Q: What are we starting from? I have two sequences.

The target, a GNAT family acetyltransferase from Williamsia: MPSAHGVVNPVSPRPSGHGPTTPNARVWVAHTPDQAVGMVCLTEYTRMPSPRTSAAGSWGYLGHLYVRPEYRGVGIGARLVDCLLHNAEVRGYRKVILSPSELSMPLYSRHGFTRDNDVMVRRL

The starting binder, a nanobody: EVQLVESGGGLVQAGESLRLSCAASGSSKSIFLGGWYRQPPGKQREGVAAITSDGSTEYAESVKGRFAISKANAKNTVYLQMNSLRPEDTAVYYCKVINIKGTYWGQGTQVTVSS

Structure prediction before any mutation:
Amino acid sequence: MPSAHGVVNPVSPRPSGHGPTTPNARVWVAHTPDQAVGMVCLTEYTRMPSPRTSAAGSWGYLGHLYVRPEYRGVGIGARLVDCLLHNAEVRGYRKVILSPSELSMPLYSRHGFTRDNDVMVRRL
Amino acid sequence: EVQLVESGGGLVQAGESLRLSCAASGSSKSIFLGGWYRQPPGKQREGVAAITSDGSTEYAESVKGRFAISKANAKNTVYLQMNSLRPEDTAVYYCKVINIKGTYWGQGTQVTVSS
């Protein structure tokens, strides 16, 4: 049975224009020596100015936050989000956005996320 | 309980170097991420640098090429080498460490760069 107190270390892809990962994403993986137990991904977006809105620079999308069920409840998700948000702040992103599930809302609220309802959706 | 002890700050002239250290005492847990923030006088705190457990680094644009973050896993210590210092680097510098148990902040160390 995996121990909740086992060694869990997040890692990220190296920033590179030539690496095996895309240059606009960062992934943090929490793992034990034997297996990955959680992950989160930060995707970078850069926006050109438009006639209707001022330039926003770069921002991030938080996606793919997942922790294996047997490792939940001991803070791994929160640590992954902490790593992601620190990286976003160092890179100077003006915001990080995400699409939360009902179960994930308390986690994101504790990290300072708030709801913004100015999005319109056209499903295809 | 983990405590972060920062050292290496002080008063220097523009163009000189300083090395900040941040030792995480009271824990043998691996550092997931070590980082530095700074708060210039009268301004909001800003991110400066990060290093993750795999050794990868990220830097704020304003310090790239001048600052280098590193770590010594055996000592649970994160370092920030600050070269070619400028008056605008004047700030209280805060260490941040993330491990499996939580996120920890140092008390801050003053760096003052005079022209």

A: The site combines a helical face of the target, including Arg79, Asp82, Cys83 and His86, with an N-terminal stretch around Val8 to Ser12. The nanobody meets it with all three CDR loops and framework residues such as Tyr37. Numbering runs sequentially along each chain, without an antibody scheme. The structures and every change in binding are computed predictions, unconfirmed by measurement.

Q: The first candidate combines the binder swaps S30N, K101P and T103P. What happens?

A: Binder Ser30 hydrogen-bonds to target Asn9, Lys101 grazes target His5 and Arg79, and Thr103 hydrogen-bonds to target Asp82. The candidate ranks far worse than the start and has no reliable pose. Two prolines may distort CDR3, though no swap is isolated.

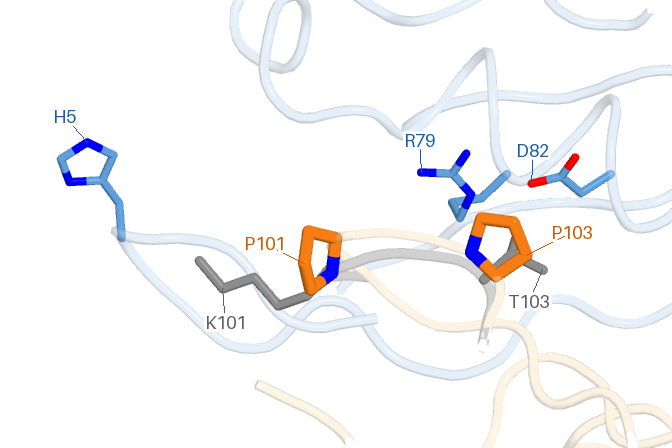
T103P and K101P near target His5, Arg79 and Asp82, with old side chains gray, new ones orange and target residues blue. Throughout, dashed lines are the polar contacts of just the one model drawn; the text counts only contacts that most of the models share.

Q: What about F32W, D54T and T103I?

A: In CDR1, Phe32 rests against target Val8, Asn9, Pro10 and Arg79. Binder Asp54 hydrogen-bonds to the target's Ser12 backbone, and Thr103 to its Asp82. The predicted loss is large. Without a dependable pose, the cause stays open.

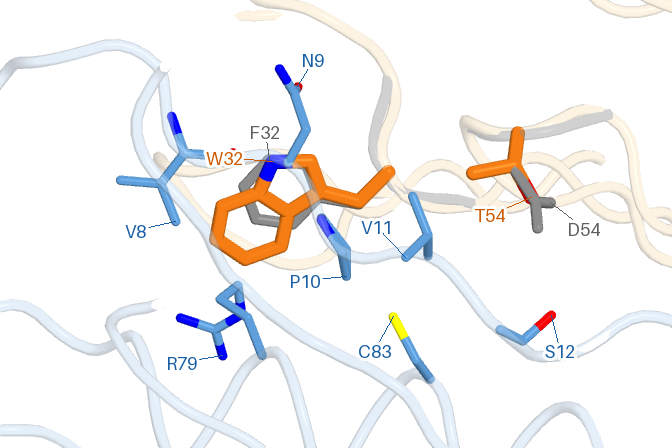
F32W and D54T overlaid on the earlier pose, near target Val8 to Ser12 and Arg79.

Q: And F32N with T57W and G102W?

A: Besides Phe32, this changes binder Thr57, which has no steady partner, and Gly102, which brushes target Arg79. By the model, it is much less likely to bind, and its placement is uncertain. Either the lost ring or the added bulk could be responsible.

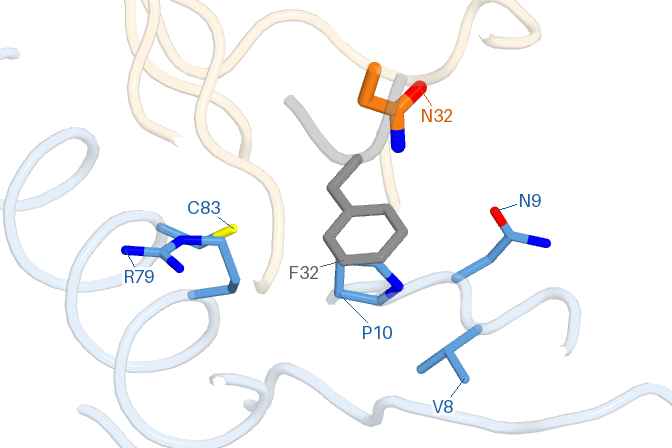
F32N overlaid on the earlier pose, near target Val8, Pro10 and Arg79.

Q: What does G35L do alone?

A: Gly35 in CDR1 only just reaches target His86. The swap is predicted to destabilize the complex severely, and no clear pose emerges. There may be too little room for leucine.

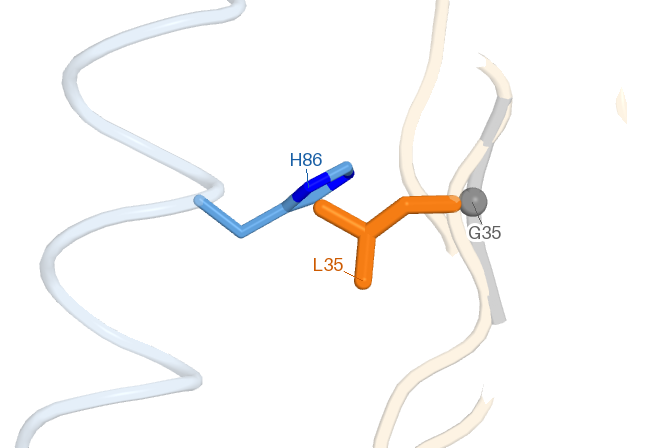
G35L overlaid on the earlier pose, beside target His86.

Q: How do S53R, D54S and G102R fare?

A: Binder Ser53 and Asp54 hydrogen-bond to the target backbone at Pro10 and Ser12, respectively, while Gly102 skims target Arg79. This candidate ranks far worse, with no settled pose. Long, positive arginines may fit poorly here, but the three effects cannot be separated.

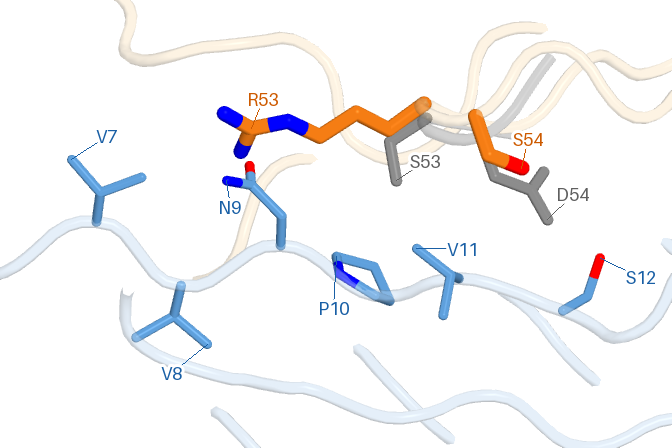
D54S and S53R overlaid on the earlier pose, along target Val7 to Ser12.

Q: What comes of L33S, T52L and I98Y?

A: Binder Leu33 lies against target Cys83 and His86, Thr52 hydrogen-bonds to target Ser12, and Ile98 sits on target Arg79, Asp82 and Cys83. Together the swaps are predicted to be very harmful, and the binder cannot be placed reliably. Shrinking one hydrophobic side chain while enlarging another may spoil the fit against the helix, though the lost hydroxyl at 52 could also matter.

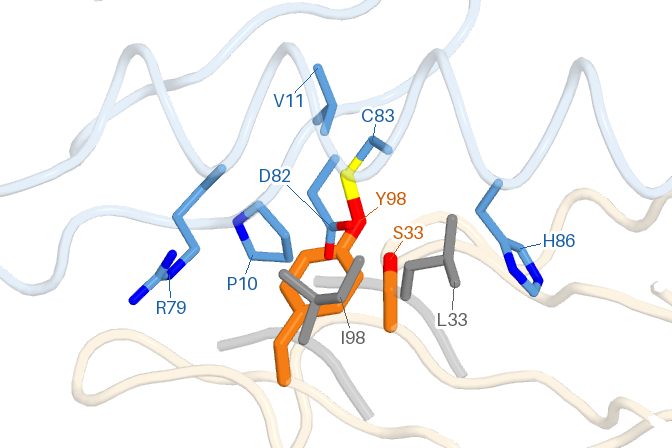
I98Y and L33S near target Arg79, Asp82, Cys83 and His86.

Q: What about E58H?

A: Glu58 in CDR2 forms salt bridges with target Arg26 and Arg91 and leans on Val90 and Arg91. The result is a large predicted loss, without a trustworthy pose. Mostly neutral histidine probably cannot replace a negative charge between two arginines.

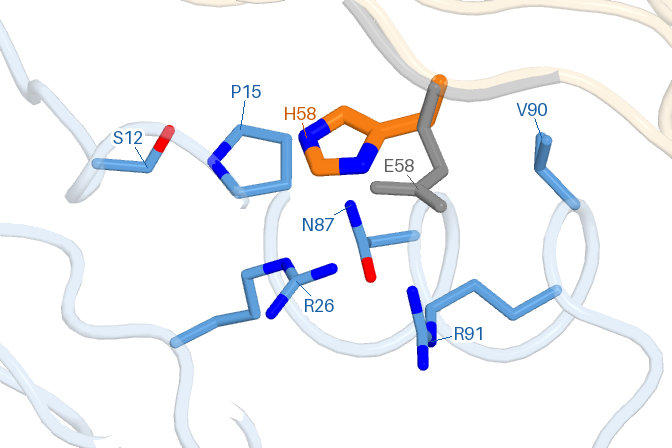
E58H overlaid on the earlier pose, near target Arg26, Val90 and Arg91.

Q: And D54I by itself?

A: This replaces the CDR2 aspartate that hydrogen-bonds to the backbone of target Ser12. The candidate ranks far worse, and its pose is doubtful. An isoleucine side chain cannot form that bond, which may account for the loss.

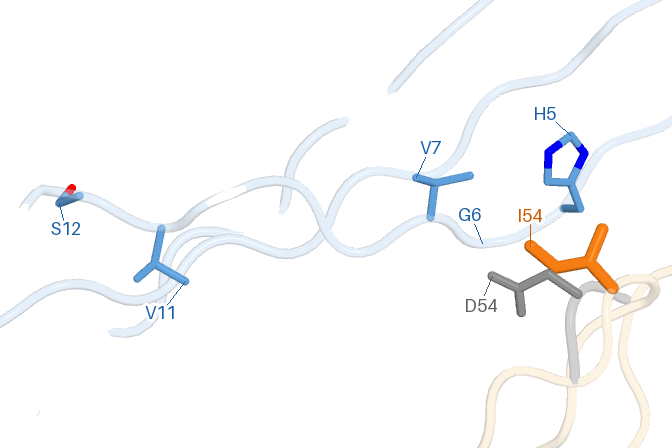
D54I with target His5, Gly6, Val7, Val11 and Ser12.

Q: How does T52A compare with the start?

A: Binder Thr52 is another CDR2 partner of target Ser12. The swap ranks worse, though the drop is less severe than the earlier ones. No firm pose results, but alanine has no hydroxyl, so a missing hydrogen bond is a plausible reason.

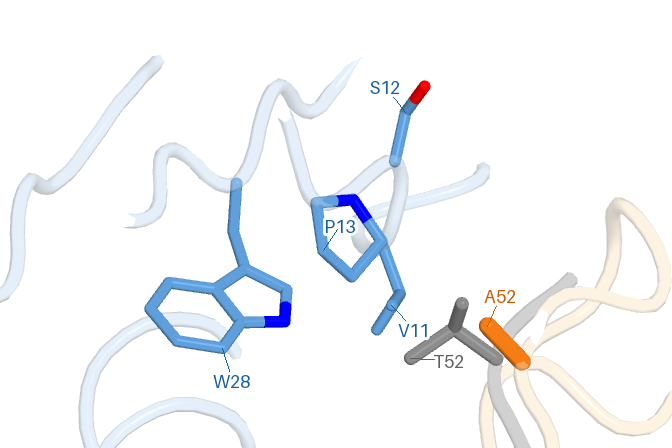
T52A near target Val11, Ser12, Pro13 and Trp28.

Q: What happens with F32L?

A: The ring of binder Phe32 spans the target's N-terminal stretch and its Arg79. With leucine there, the nanobody is far less likely to bind, by the model, and its position is unresolved. A smaller side chain may fail to bridge the two surfaces.

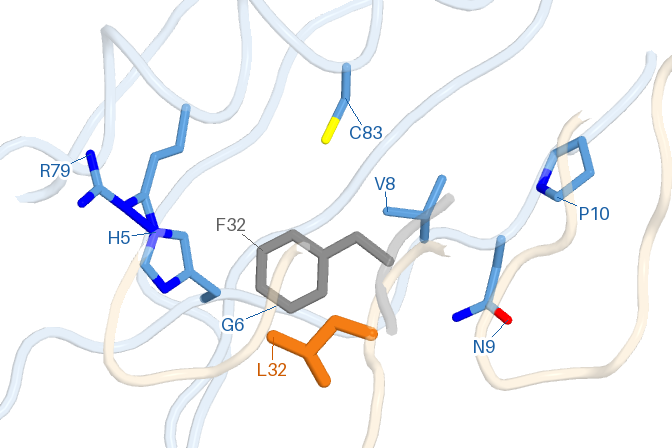
F32L near target Val8, Asn9, Pro10 and Arg79.

Q: What does N99Q do?

A: Asn99 in CDR3 makes only glancing contact with target Arg79. The swap is predicted to be helpful, and this candidate replaces the start as the running best. Glutamine keeps the amide and adds one carbon, yet it too merely grazes Arg79, so its contacts do not explain the gain.

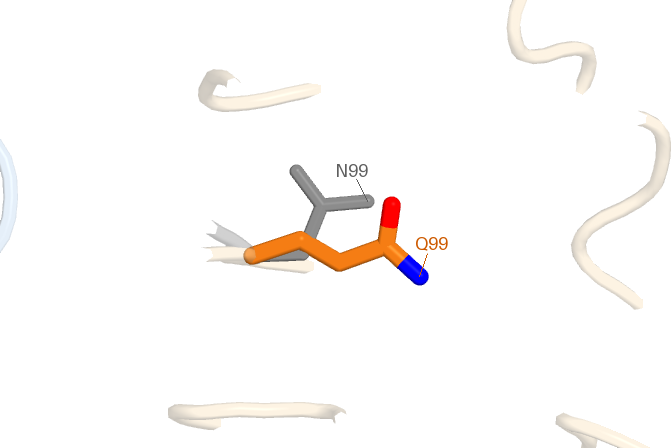
N99Q, with no target residue close enough to be drawn.

Q: With Gln99 carried forward, what about G102S?

A: Binder Gly102 lightly touches target Arg79. Against the running best, this is a large predicted loss, with no reliable pose. Glycine allows backbone angles that other residues disfavor, and the CDR3 turn may need that freedom.

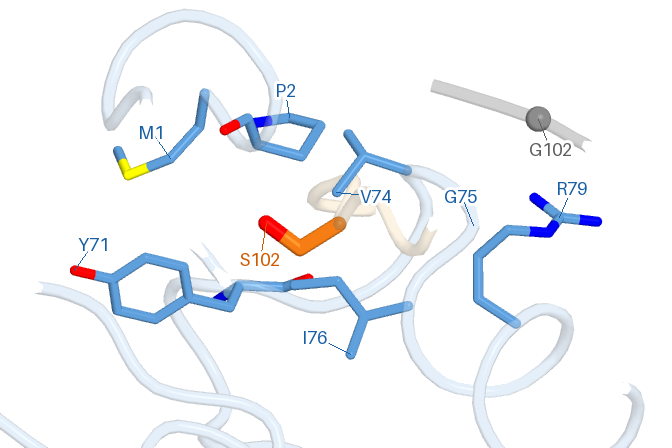
G102S overlaid on the earlier pose, near target Val74, Ile76 and Arg79.

Q: And F32I?

A: In the running best, binder Phe32 rests on target Val8 and Arg79. Isoleucine is predicted to destabilize the complex greatly, leaving the pose uncertain. Its short, branched shape probably covers less of this patch than a flat ring does.

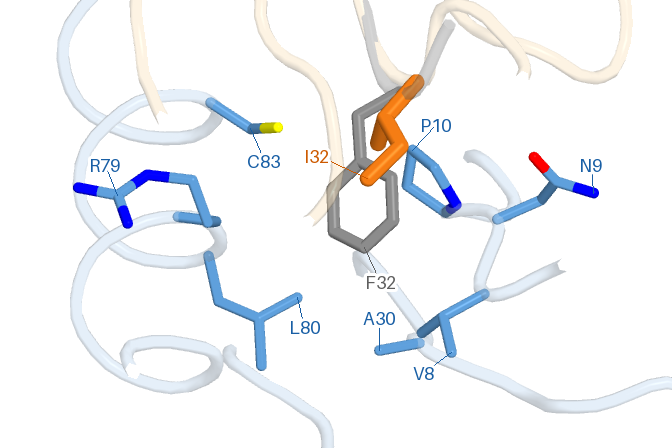
F32I overlaid on the earlier pose, near target Val8, Arg79, Leu80 and Cys83.

Q: How does F32A fare?

A: It alters the same contact with target Val8 and Arg79. The candidate ranks far worse and has no convincing placement. A lone methyl group would presumably leave most of the ring's space empty.

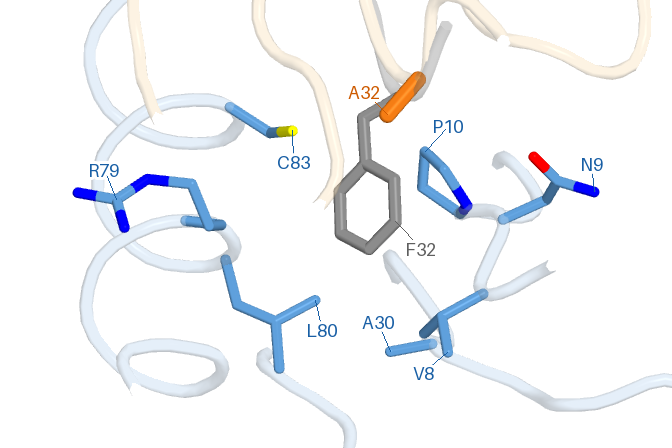
F32A overlaid on the earlier pose, near target Val8, Ala30, Arg79 and Cys83.

Q: What about G35Q?

A: Binder Gly35 still sits at the edge of target His86. Glutamine is predicted to be very harmful, with no clear pose. Since a polar side chain fares as poorly as hydrophobic leucine, size seems a likelier problem than polarity.

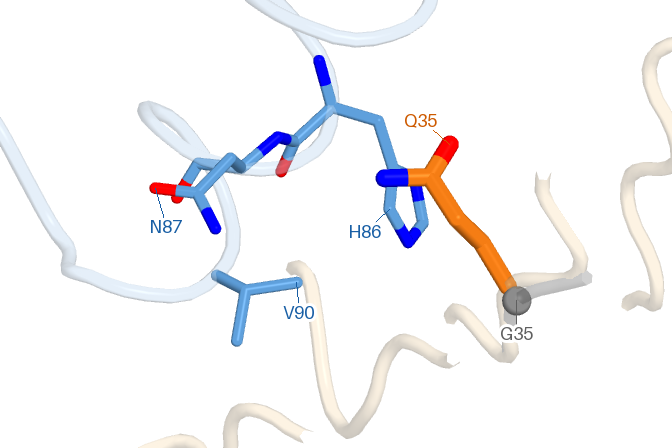
G35Q overlaid on the earlier pose, near target His86, Asn87 and Val90.

Q: What comes of Q99N, G102A and T103P together?

A: All three lie in CDR3, where Gln99 and Gly102 brush target Arg79 and Thr103 hydrogen-bonds to target Asp82. The predicted loss is large. Binder Asn99 and Ala102 still skim Arg79, and Pro103 rests on Asp82 without the hydrogen bond. The pose shifts, and binder Ile100 loses its contact with target Ile76. The loop may be reshaped, and both undoing N99Q and replacing the glycine are suspects, so proline cannot be singled out.

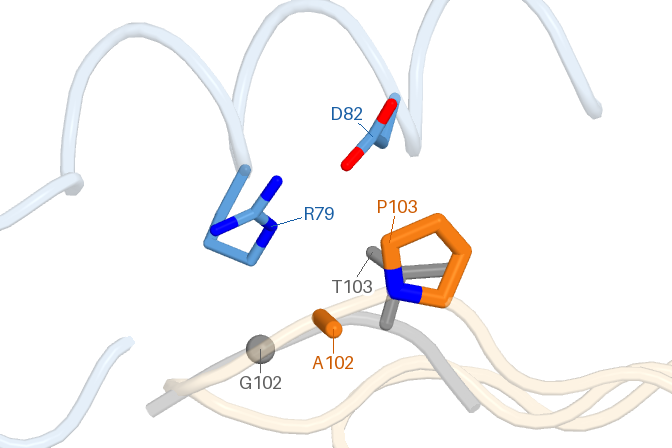
T103P and G102A beside target Arg79 and Asp82.

Q: And I31V, G35Y and D54F?

A: Binder Ile31 has no steady target contact, Gly35 just reaches target His86, and Asp54 now only grazes target Pro10. By the model, this candidate is much less likely to bind, and its pose is unsettled. Crowding at position 35 would fit the single swaps there, though the other two changes may contribute.

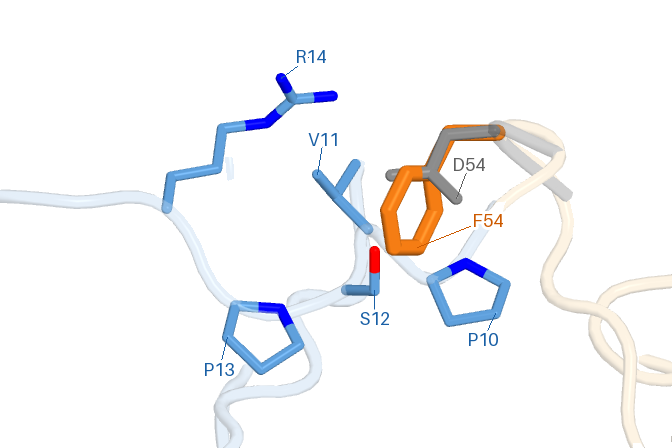
D54F overlaid on the earlier pose, along target Pro10 to Arg14.

Q: What does F32W do on its own?

A: Again the residue replaced is binder Phe32, lying against target Val8 and Arg79. The swap is predicted to stabilize the complex, so Trp32 joins Gln99 in the running best. It nestles among target Ala4, Gly6, Val7, Ala30, Ile76, Arg79, Leu80 and Cys83. The larger ring appears to fill a mostly hydrophobic pocket between the N-terminal strand and the helix, consistent with every smaller residue ranking worse. The earlier loss with F32W may therefore reflect its companions, D54T and T103I, or the absence of Gln99.

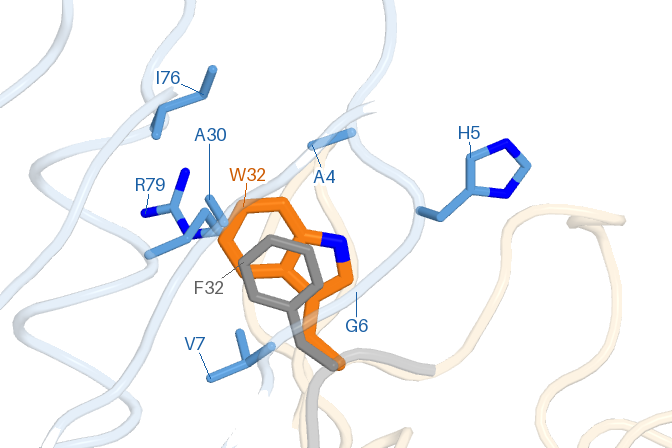
F32W among target Ala4, Gly6, Val7, Ala30, Ile76 and Arg79.

Q: How do S30N, L33Q and T103P fare on that background?

A: Binder Ser30 now brushes target Ala4, His5 and Gly6, Leu33 lies on target Cys83 and His86, and Thr103 hydrogen-bonds to target Arg79 and Asp82. The candidate ranks better and becomes the running best.

Binder Asn30 hydrogen-bonds to the backbone of target His5. Gln33 stays against target Cys83 and hydrogen-bonds to its backbone, as well as to target Trp28 and His86, while Pro103 rests on target Asp82. Elsewhere, binder Ala50 gains contact with target His86, and Glu58 with target Asn87, but His86 loses its backbone hydrogen bond with binder Ala49 and its contact with binder Lys96. The new amide hydrogen bonds may outweigh those losses, though no single swap can take the credit.

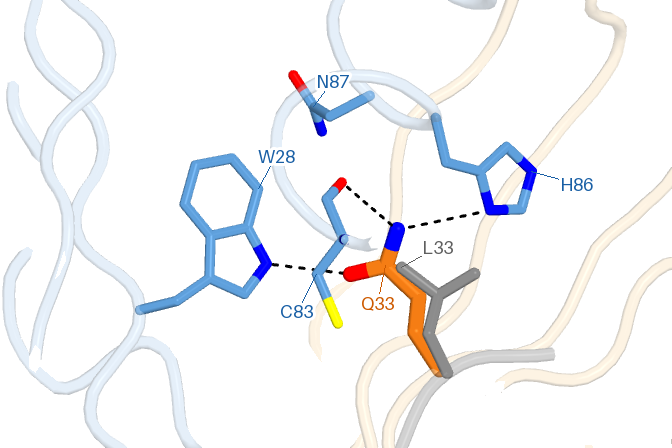
L33Q beside target Trp28, Cys83, His86 and Asn87.

Q: Which design is best overall?

A: That one, carrying S30N, F32W, L33Q, N99Q and T103P. It ranks far better than the start, and its interface is predicted with confidence.

Its sequence is: EVQLVESGGGLVQAGESLRLSCAASGSSKNIWQGGWYRQPPGKQREGVAAITSDGSTEYAESVKGRFAISKANAKNTVYLQMNSLRPEDTAVYYCKVIQIKGPYWGQGTQVTVSS

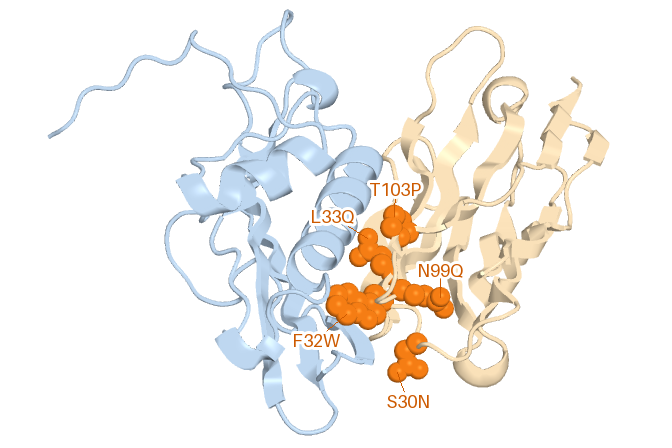
The whole final complex, with the target pale blue, the binder pale orange and the side chains that differ from the start as orange spheres.

Q: So what does this target want from a binder?

A: The predictions favor a large aromatic side chain at binder position 32, with tryptophan reaching between the target's N-terminal strand and helix, and a negative charge at 58 facing target Arg26 and Arg91. They also favor glutamine at 99, for unclear reasons. Hydrogen-bonding amides at 30 and 33 and proline at 103 are supported only as a set.

Around these, the best design keeps binder Tyr37 on target His86 and Glu89, Ile98 on target Asp82 and Cys83, and Ile100 on target Ile76. Its small polar residues Thr52, Ser53 and Asp54 lie along target Val7 to Asn9.

The predictions argue against shrinking position 32, replacing the glycines at 35 and 102, removing the charge at 58, or putting nonpolar side chains at 52 and 54.